Substitutions in a nanobody against antitoxin HicB

The starting design was a 121-residue nanobody (VHH), modelled against a face of Chromatiales antitoxin HicB formed by strands, loops and a helix. Structures and outcomes here came from structure prediction rather than measurement, so effects on binding are at best reasonable estimates.

Target sequence: MNVNCYIYQITWSPEDDAYLGRCVEFPALSWLASTPEEALLGIRQVIADVIADLEINAESIPEPVDKKHYCKAA

Starting nanobody: EVQLVESGGGLVQAGGFLRLSCELRGSSFRYSYMAWFRQAPGKEREFVAGMSFRAYYAEFVKGRFTISRDNAKSTVYLQMSSLKPEDTAIYFCARSYGNRYSPDPSSYDYWGRGTQVTVSS

In silico complex, binder last:
Amino acid sequence: MNVNCYIYQITWSPEDDAYLGRCVEFPALSWLASTPEEALLGIRQVIADVIADLEINAESIPEPVDKKHYCKAA
Amino acid sequence: EVQLVESGGGLVQAGGFLRLSCELRGSSFRYSYMAWFRQAPGKEREFVAGMSFRAYYAEFVKGRFTISRDNAKSTVYLQMSSLKPEDTAIYFCARSYGNRYSPDPSSYDYWGRGTQVTVSS
């Protein structure tokens, strides 16, 4: 699964005084970092790790919701 | 598989110190939120300290404990000092795939078996 096909959102979190990386397809997951670049890299790596666990356990993996706009055509 | 291995617990007298360790195996340590919880007999599991890019502490810690990490060893530490009998509990290491700080145990995906800390008066 290409994690770059998911929808990522990077926002400032006043509560955490940090940048928050989130992914639409995995709403329970997030990553805080001191820069927006690090927040994006972090949430991508979190998603990759979760996908690896799901594959090992033969569980379903969330499909990208907008491949047309976020994924190079297959 | 993801595995958390705690160590460093034991019996110590009040006012003493201990260093707990927790090694993460089978997953990326760099992008993990690591936390320590504790559970005393007859009580609910409670948050002690957590670490992402910065450290978070429960109010009862009051500067007595320090959480730290060593990325080369994939290990998070809890340095405990000025220990009190009320700190007696099983200490659990917990990992989240990058959730924000949370005192709620249900926010964590993986747990160690725990290490006993006993503080005598």
């Amino acid at each position: 699964m290409n994690v770059n096909c998911y929808i990522y959102q990077i926002t400032w979190s006043p509560e955490d005084d940090a940048y928050l990386g989130r992914c639409v397809e995995f709403p329970a997951l997030s990553w805080l970092a001191s820069t927006p670049e690090e927040a994006l890299l972090g949430i991508r790596q979190v998603i990759a790790d979760v996908i690896a666990d799901l594959e090992i356990n033969a569980e379903s993996i969330p499909e990208p919701v907008d491949k047309k706009h976020y994924c190079k055509a297959a | 598989e993801v595995q958390l291995v705690e160590s460093g617990g034991g019996l110590v007298q009040a006012g003493g110190f201990l260093r707990l360790s927790c090694e993460l195996r089978g997953s990326s340590f760099r992008y993990s939120y690591m936390a320590w919880f504790r559970q005393a007999p007859g009580k609910e599991r409670e948050f002690v300290a957590g670490m992402s890019f910065r450290a978070y502490y429960a109010e009862f810690v009051k500067g007595r404990f320090t959480i730290s990490r060593d990325n080369a060893k994939s290990t998070v530490y809890l340095q405990m000092s000025s220990l009190k009998p009320e700190d007696t509990a099983i200490y659990f290491c917990a990992r989240s795939y990058g959730n924000r700080y949370s005192p709620d145990p249900s926010s964590y995906d993986y747990w160690g078996r725990g290490t006993q800390v006993t503080v005598s008066s």

Numbering runs sequentially along each chain, not by an antibody scheme. In CDR1, Tyr31 lay against target Trp31, Leu41, Gly42 and Gln45. In CDR2, Phe53 covered target Ala18, Leu32 and Ala33, and Arg54 hydrogen-bonded to the backbone of target Asp16. In CDR3, Tyr97 rested on target Asp49, Val50 and Asp53 and, like Tyr110, hydrogen-bonded to that Asp53. The Gly98 backbone bonded to target Ser30, while Arg100 reached target Ser13, Asp16, Leu20 and Leu32.

All substitutions were in the nanobody. Each mutant was made from and compared with the parent, meaning the best design up to that point.

1. p.Tyr31Gln replaced the ring lying against target Trp31, Leu41, Gly42 and Gln45. The mutant was a poorer predicted binder than the parent and could not be placed reliably. Glutamine probably covered too little of this patch.

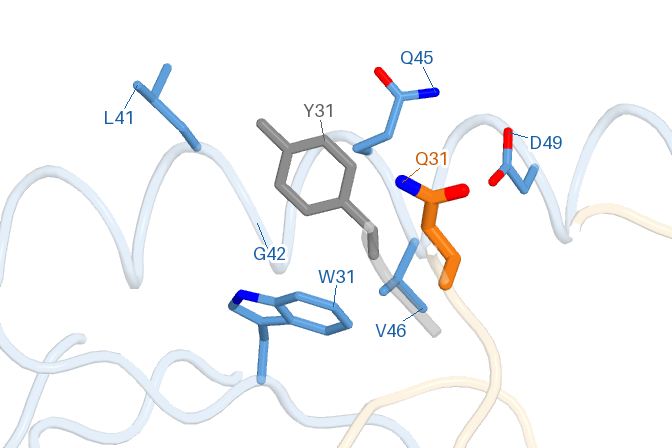
p.Tyr31Gln near target Trp31, Leu41 and Gln45, with the old side chain gray, the new one orange and target residues blue. In every panel, a dashed line is a polar contact in that particular model; the text counts only contacts that most of the models share.

2. p.Tyr31Gly removed the same side chain altogether, along with its reach to target Trp31 and Gln45. It scored below the parent. No dependable pose emerged, again suggesting that this site needed a substantial side chain.

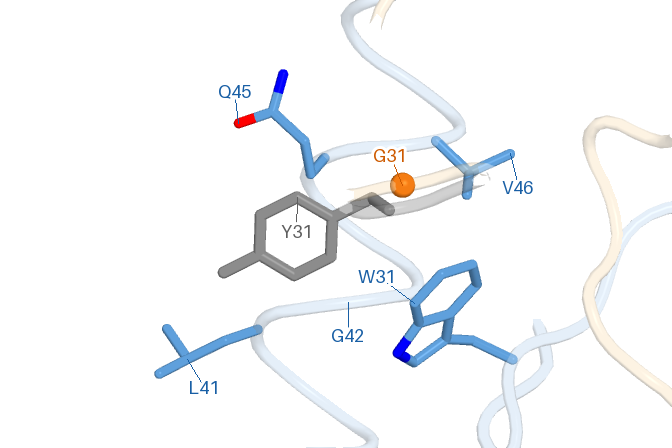
p.Tyr31Gly with target Trp31, Leu41, Gly42 and Gln45.

3. p.Ser32Leu/p.Arg54Tyr changed a serine that grazed target Trp31 and the arginine bonded to the target Asp16 backbone. The pair was expected to reduce affinity, and the binding mode became uncertain. Either the lost hydrogen bond or the added bulk at position 32 could have been responsible.

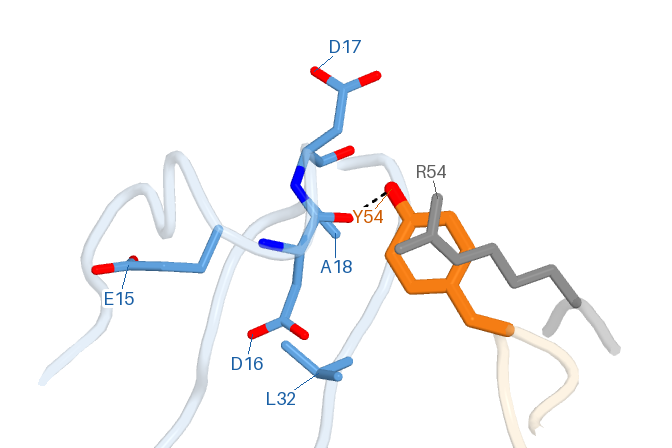
p.Arg54Tyr beside target Glu15, Asp16 and Asp17.

4. p.Ser28Trp/p.Arg30Leu altered two peripheral CDR1 residues: the serine brushed target Gln45 and Asp49, and the arginine target Trp31. This mutant scored below the parent, with no trustworthy pose. Tryptophan may have suited the polar helix surface badly, although its effect could not be separated from that of losing the arginine.

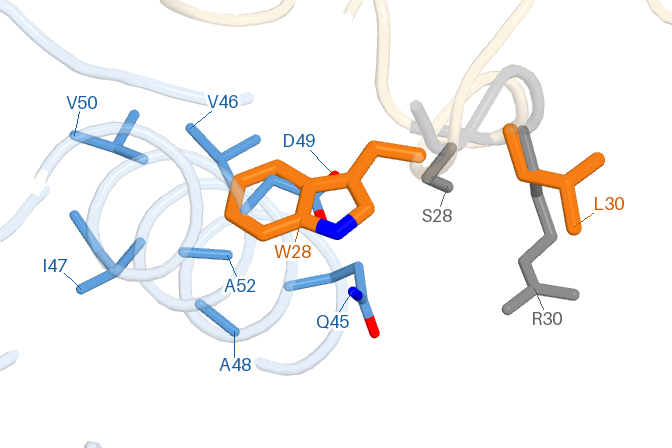
p.Ser28Trp/p.Arg30Leu laid onto the parent's pose, near target Gln45 and Asp49.

5. p.Ser28Gln/p.Tyr110Asp changed that same serine near target Gln45 and Asp49, together with a tyrosine hydrogen-bonded to target Asp53. The result was a better predicted binder and became the parent. Gln28 packed against target Gln45 and hydrogen-bonded to Asp49, while Asp110 made no lasting contact and Tyr97 lost its bond to target Asp53. The longer polar side chain at 28 plausibly outweighed those losses, but neither substitution was tested alone.

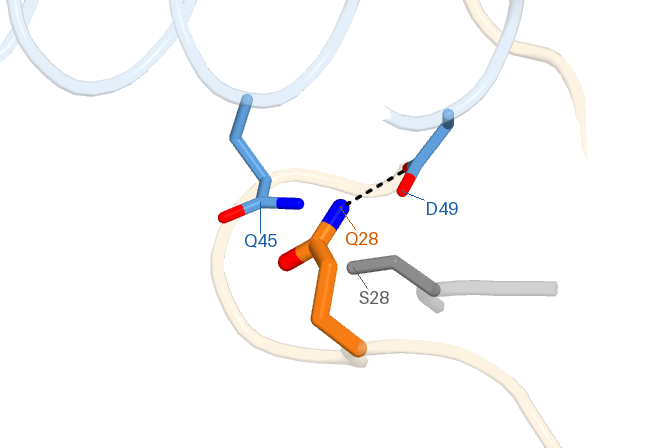
p.Ser28Gln with target Gln45 and Asp49.

6. p.Gly26His/p.Tyr31Arg replaced a glycine with no stable contact and the tyrosine on target Trp31, Leu41, Gly42 and Gln45, which in this parent also hydrogen-bonded to target Glu38. The mutant scored far above the parent, and both substitutions were carried forward. The pose shifted: Arg31 lay along target Trp31, Gln45 and Val46 and formed a salt bridge with Asp49, while His26 only grazed target Asp53. That aspartate gained hydrogen bonds from nanobody Ser27 and Tyr97 and a salt bridge from Arg95, and nanobody Phe53 left its patch on the target. Arginine offers both a long stem for packing and a positive tip, which probably suited this acidic helix, though the histidine may have contributed.

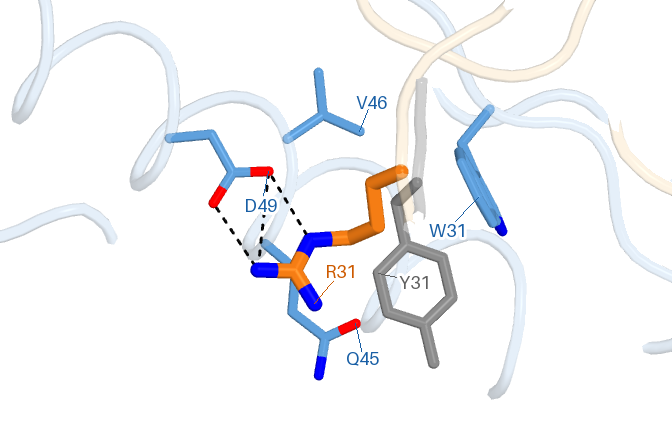
p.Tyr31Arg with target Trp31, Gln45, Val46 and Asp49, the earlier binder laid onto the new pose.

7. p.Arg31Gln/p.Arg95Leu neutralized the arginines paired with target Asp49 and Asp53, respectively. It was a much poorer predicted binder and had no settled position on the target. Leaving both helix carboxylates without their positive partners was the likely cause, with each arginine's share unknown.

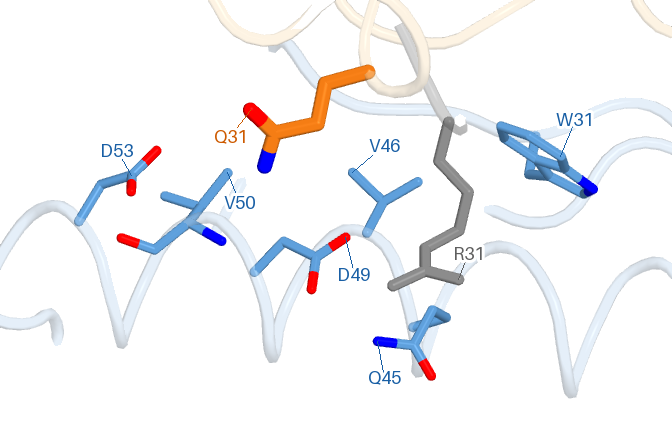
p.Arg31Gln near target Trp31, Asp49 and Asp53.

8. p.Tyr97Asp replaced a ring that now rested on target Leu29, Val50 and Asp53 and hydrogen-bonded to the last. This was expected to reduce affinity sharply. The pose became unreliable, presumably because aspartate could not cover the hydrophobic pair and brought negative charge toward target Asp53.

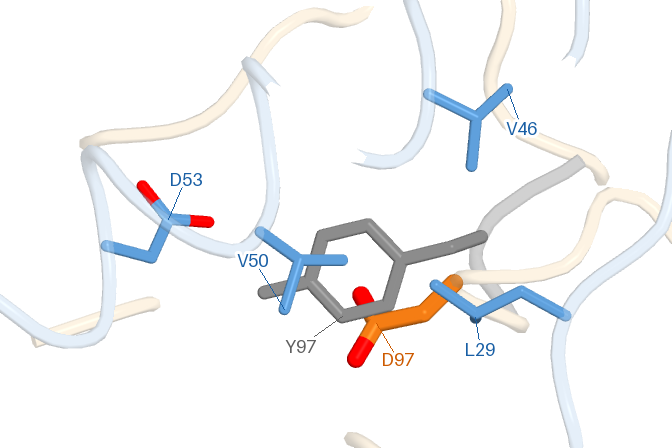
p.Tyr97Asp laid onto the parent's pose, with target Leu29, Val50 and Asp53.

9. p.Gln28Arg changed the glutamine packed against target Asp49. The mutant scored far below the parent and gave no credible complex. The contacts did not explain this, since arginine might have paired with the aspartate; one possibility was competition with nanobody Arg31, which already did so.

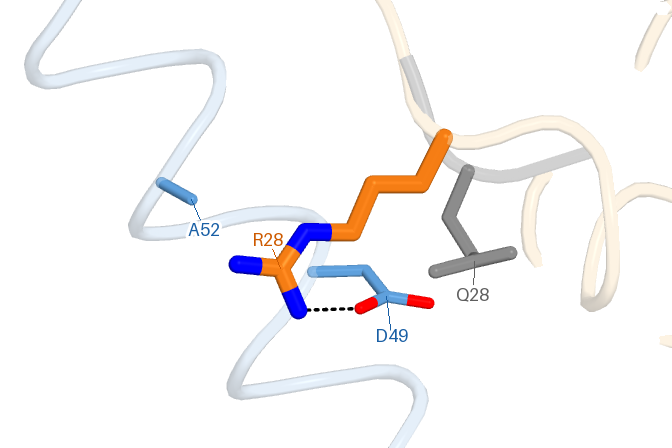
p.Gln28Arg beside target Asp49 and Ala52.

10. p.Ser27Lys/p.Tyr97Leu replaced two hydrogen-bond donors to target Asp53, the tyrosine also covering target Leu29 and Val50. A large loss of affinity was predicted, and the model could not dock the mutant convincingly. Leucine kept hydrophobic character but lacked the hydroxyl, and lysine may have been too long for the serine's place.

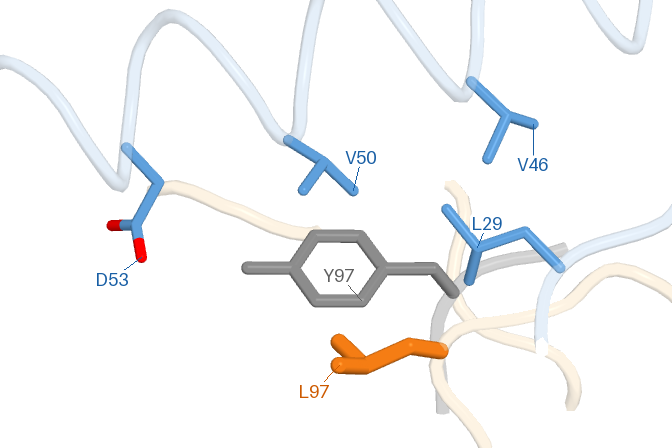
p.Tyr97Leu with target Leu29, Val50 and Asp53.

11. p.Arg100Ala truncated an arginine that bridged to target Asp16 and packed on Leu20 and Leu32, close to the like charge of target Arg22. The mutant was a far poorer predicted binder, without a dependable pose. The salt bridge and packing evidently mattered more than any relief from repulsion.

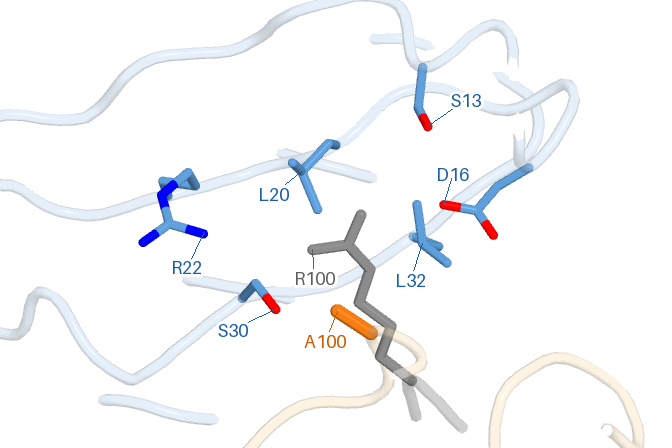
p.Arg100Ala among target Asp16, Leu20, Arg22 and Leu32.

12. p.Arg31Leu/p.Gly98Ala changed the arginine paired with target Asp49 and a glycine lightly touching target Ser30, Trp31 and Val46. It scored far below the parent, and its placement was uncertain. Leucine could not form the salt bridge, and even a methyl group at 98 may have crowded the interface.

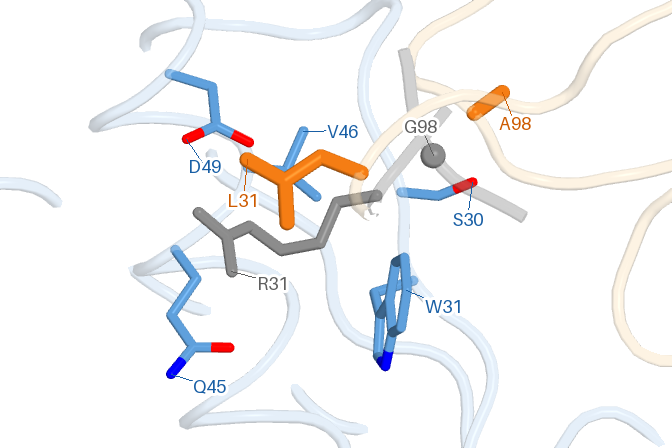
p.Arg31Leu/p.Gly98Ala laid onto the parent's pose, with target Ser30, Trp31, Val46 and Asp49.

13. p.Ser27Leu/p.Tyr97Val put aliphatic residues in place of two whose hydroxyls bonded to target Asp53. The pair was expected to reduce affinity greatly. No reliable pose remained, probably because neither side chain could bond to the carboxylate and valine was short for spanning target Leu29 and Val50.

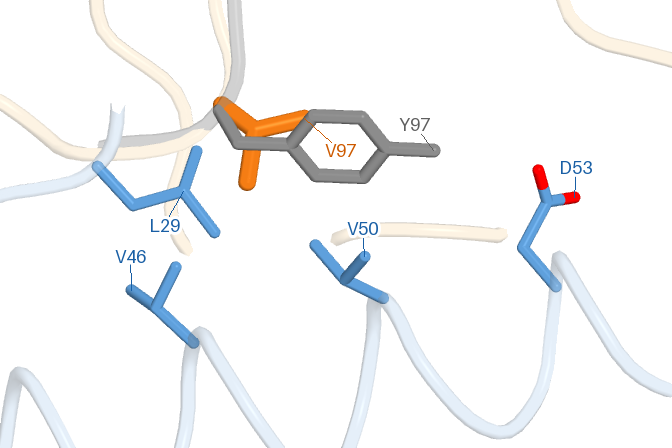
p.Tyr97Val with target Leu29, Val50 and Asp53.

14. p.His26Asn/p.Tyr97Glu replaced the histidine skimming target Asp53 and the tyrosine bonded to it. Predicted binding was much poorer than the parent's, and no clear arrangement was found. Glutamate beside the acidic helix was the likelier culprit, given the result with aspartate alone in mutant 8.

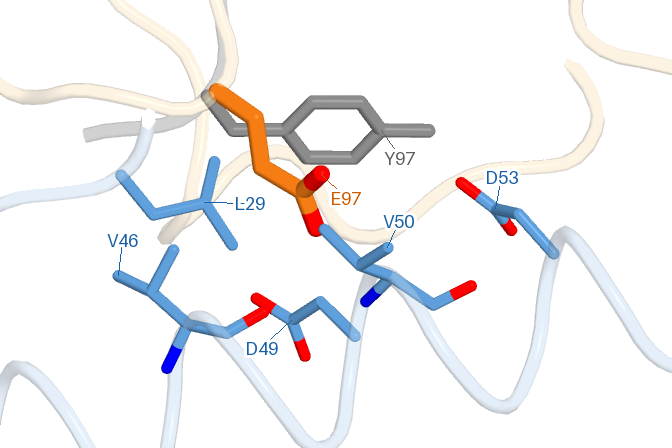
p.Tyr97Glu laid onto the parent's pose, near target Asp49, Val50 and Asp53.

15. p.Gln28Ser/p.Arg31Tyr restored the starting residues at two positions contacting target Asp49, the arginine also lying on target Trp31, Gln45 and Val46. The mutant scored far below the parent. Ser28 hydrogen-bonded to target Asp49, and Tyr31 packed on target Trp31, Gly42 and Gln45. Nanobody Phe53 returned to target Leu32 and Ala33, and Arg54 to the target Asp16 backbone, but Ser27, Arg95 and Tyr97 all lost their bonds to target Asp53. Since His26 was still present, this suggested that the shifted arrangement depended on Arg31, perhaps helped by Gln28.

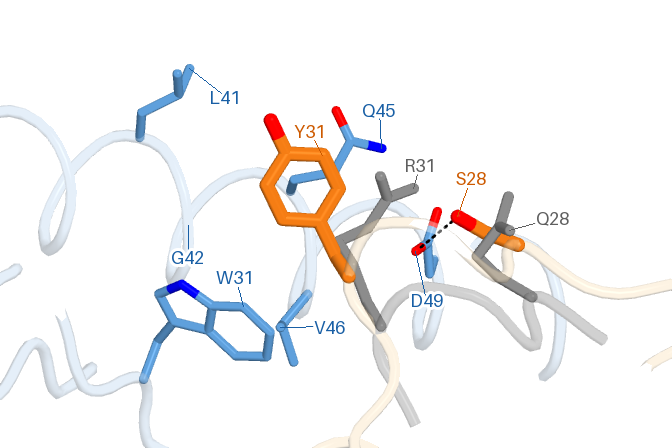
p.Gln28Ser/p.Arg31Tyr with target Trp31, Gly42, Gln45 and Asp49.

16. p.Tyr97Thr exchanged the ring on target Leu29, Val50 and Asp53 for a small side chain that also carried a hydroxyl. It was a much poorer predicted binder and could not be positioned with confidence. A hydroxyl alone was apparently insufficient without the ring's reach and surface.

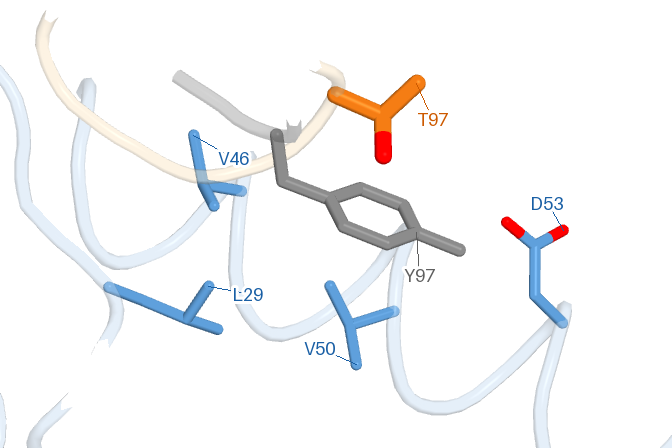
p.Tyr97Thr with target Leu29, Val50 and Asp53.

17. p.Tyr56Asn changed a CDR2 tyrosine with no persistent target contact. The substitution was expected to enhance affinity, and the mutant became the parent. Asn56 made no lasting contact either, so the interface did not explain the gain; an indirect effect on the loop was possible.

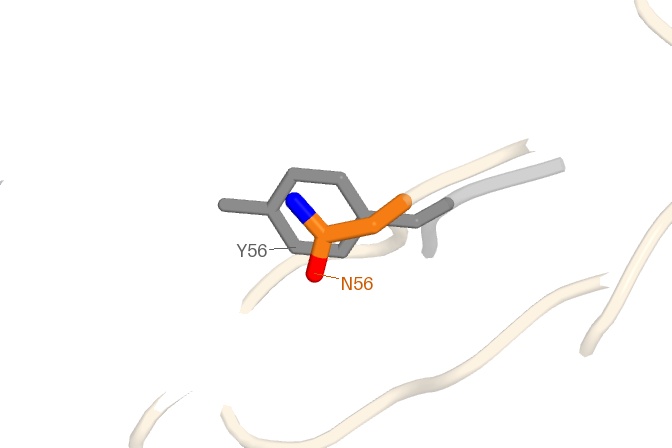
p.Tyr56Asn, with no target residue close enough to be drawn.

18. p.Tyr97Leu/p.Arg100Gly replaced the tyrosine on target Leu29, Val50 and Asp53 and the arginine on target Asp16, Leu20 and Leu32. This mutant scored far below the parent and lacked a reliable pose. CDR3 had probably lost its hold on helix and strands together, consistent with the single substitutions at each position.

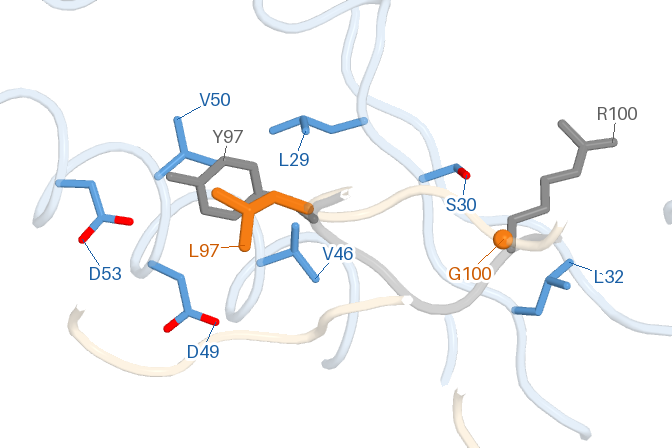
p.Tyr97Leu/p.Arg100Gly laid onto the parent's pose, with target Leu29, Leu32, Val50 and Asp53.

19. p.Gly98Asp/p.Asn99Leu changed the glycine near target Ser30, Trp31 and Val46 and an asparagine that packed on target Trp31 and Leu32 and hydrogen-bonded to the Leu32 backbone. A steep fall in affinity was predicted, with no convincing pose. Aspartate may have crowded a tight spot, and leucine lacked asparagine's polar amide; the two effects were not separated.

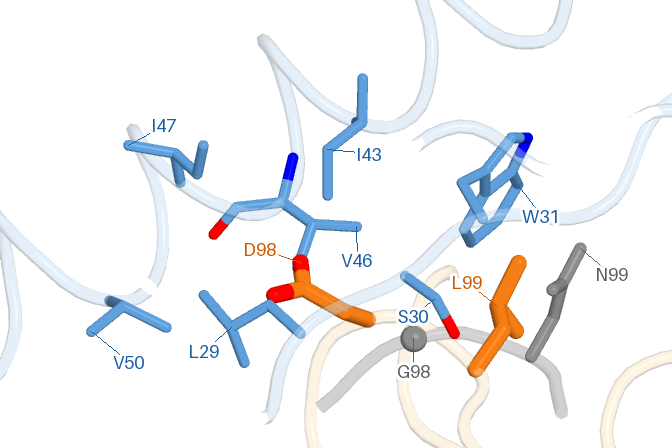
p.Gly98Asp/p.Asn99Leu laid onto the parent's pose, with target Ser30, Trp31 and Val46.

The best design was mutant 17, carrying p.Gly26His/p.Ser28Gln/p.Tyr31Arg/p.Tyr56Asn/p.Tyr110Asp. It was a far better predicted binder than the starting nanobody, and its interface was modelled with confidence.

Final nanobody: EVQLVESGGGLVQAGGFLRLSCELRHSQFRRSYMAWFRQAPGKEREFVAGMSFRANYAEFVKGRFTISRDNAKSTVYLQMSSLKPEDTAIYFCARSYGNRYSPDPSSYDDWGRGTQVTVSS

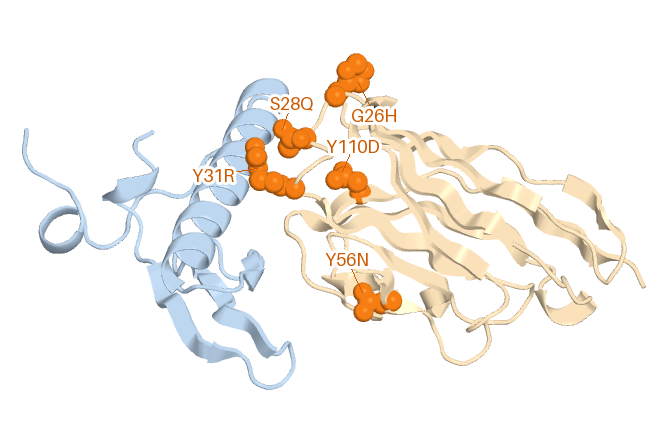
The final complex, with the target pale blue, the nanobody pale orange and side chains that differ from the start as orange spheres.

Overall, the predictions favored positive charges and hydrogen-bond donors placed precisely against HicB's acidic helix. Target Asp49 was best served by nanobody Arg31, whose stem also covered target Trp31 and Val46, with a neutral glutamine at 28 alongside. Target Asp53 took a salt bridge from Arg95 and hydroxyls from Ser27 and Tyr97, whose ring also covered target Leu29 and Val50. On the strands and adjoining loop, nanobody Asn99 bonded to the target Leu32 backbone, and Arg100 combined packing on target Leu20 and Leu32 with a salt bridge to Asp16. The support for Ser27, Arg95, Gly98 and Asn99 came only from their contacts and from double mutants. The predictions argued against small, aliphatic or acidic residues at 97, losing the arginine at 31 or 100, adding one at 28, and, less certainly, enlarging Gly98.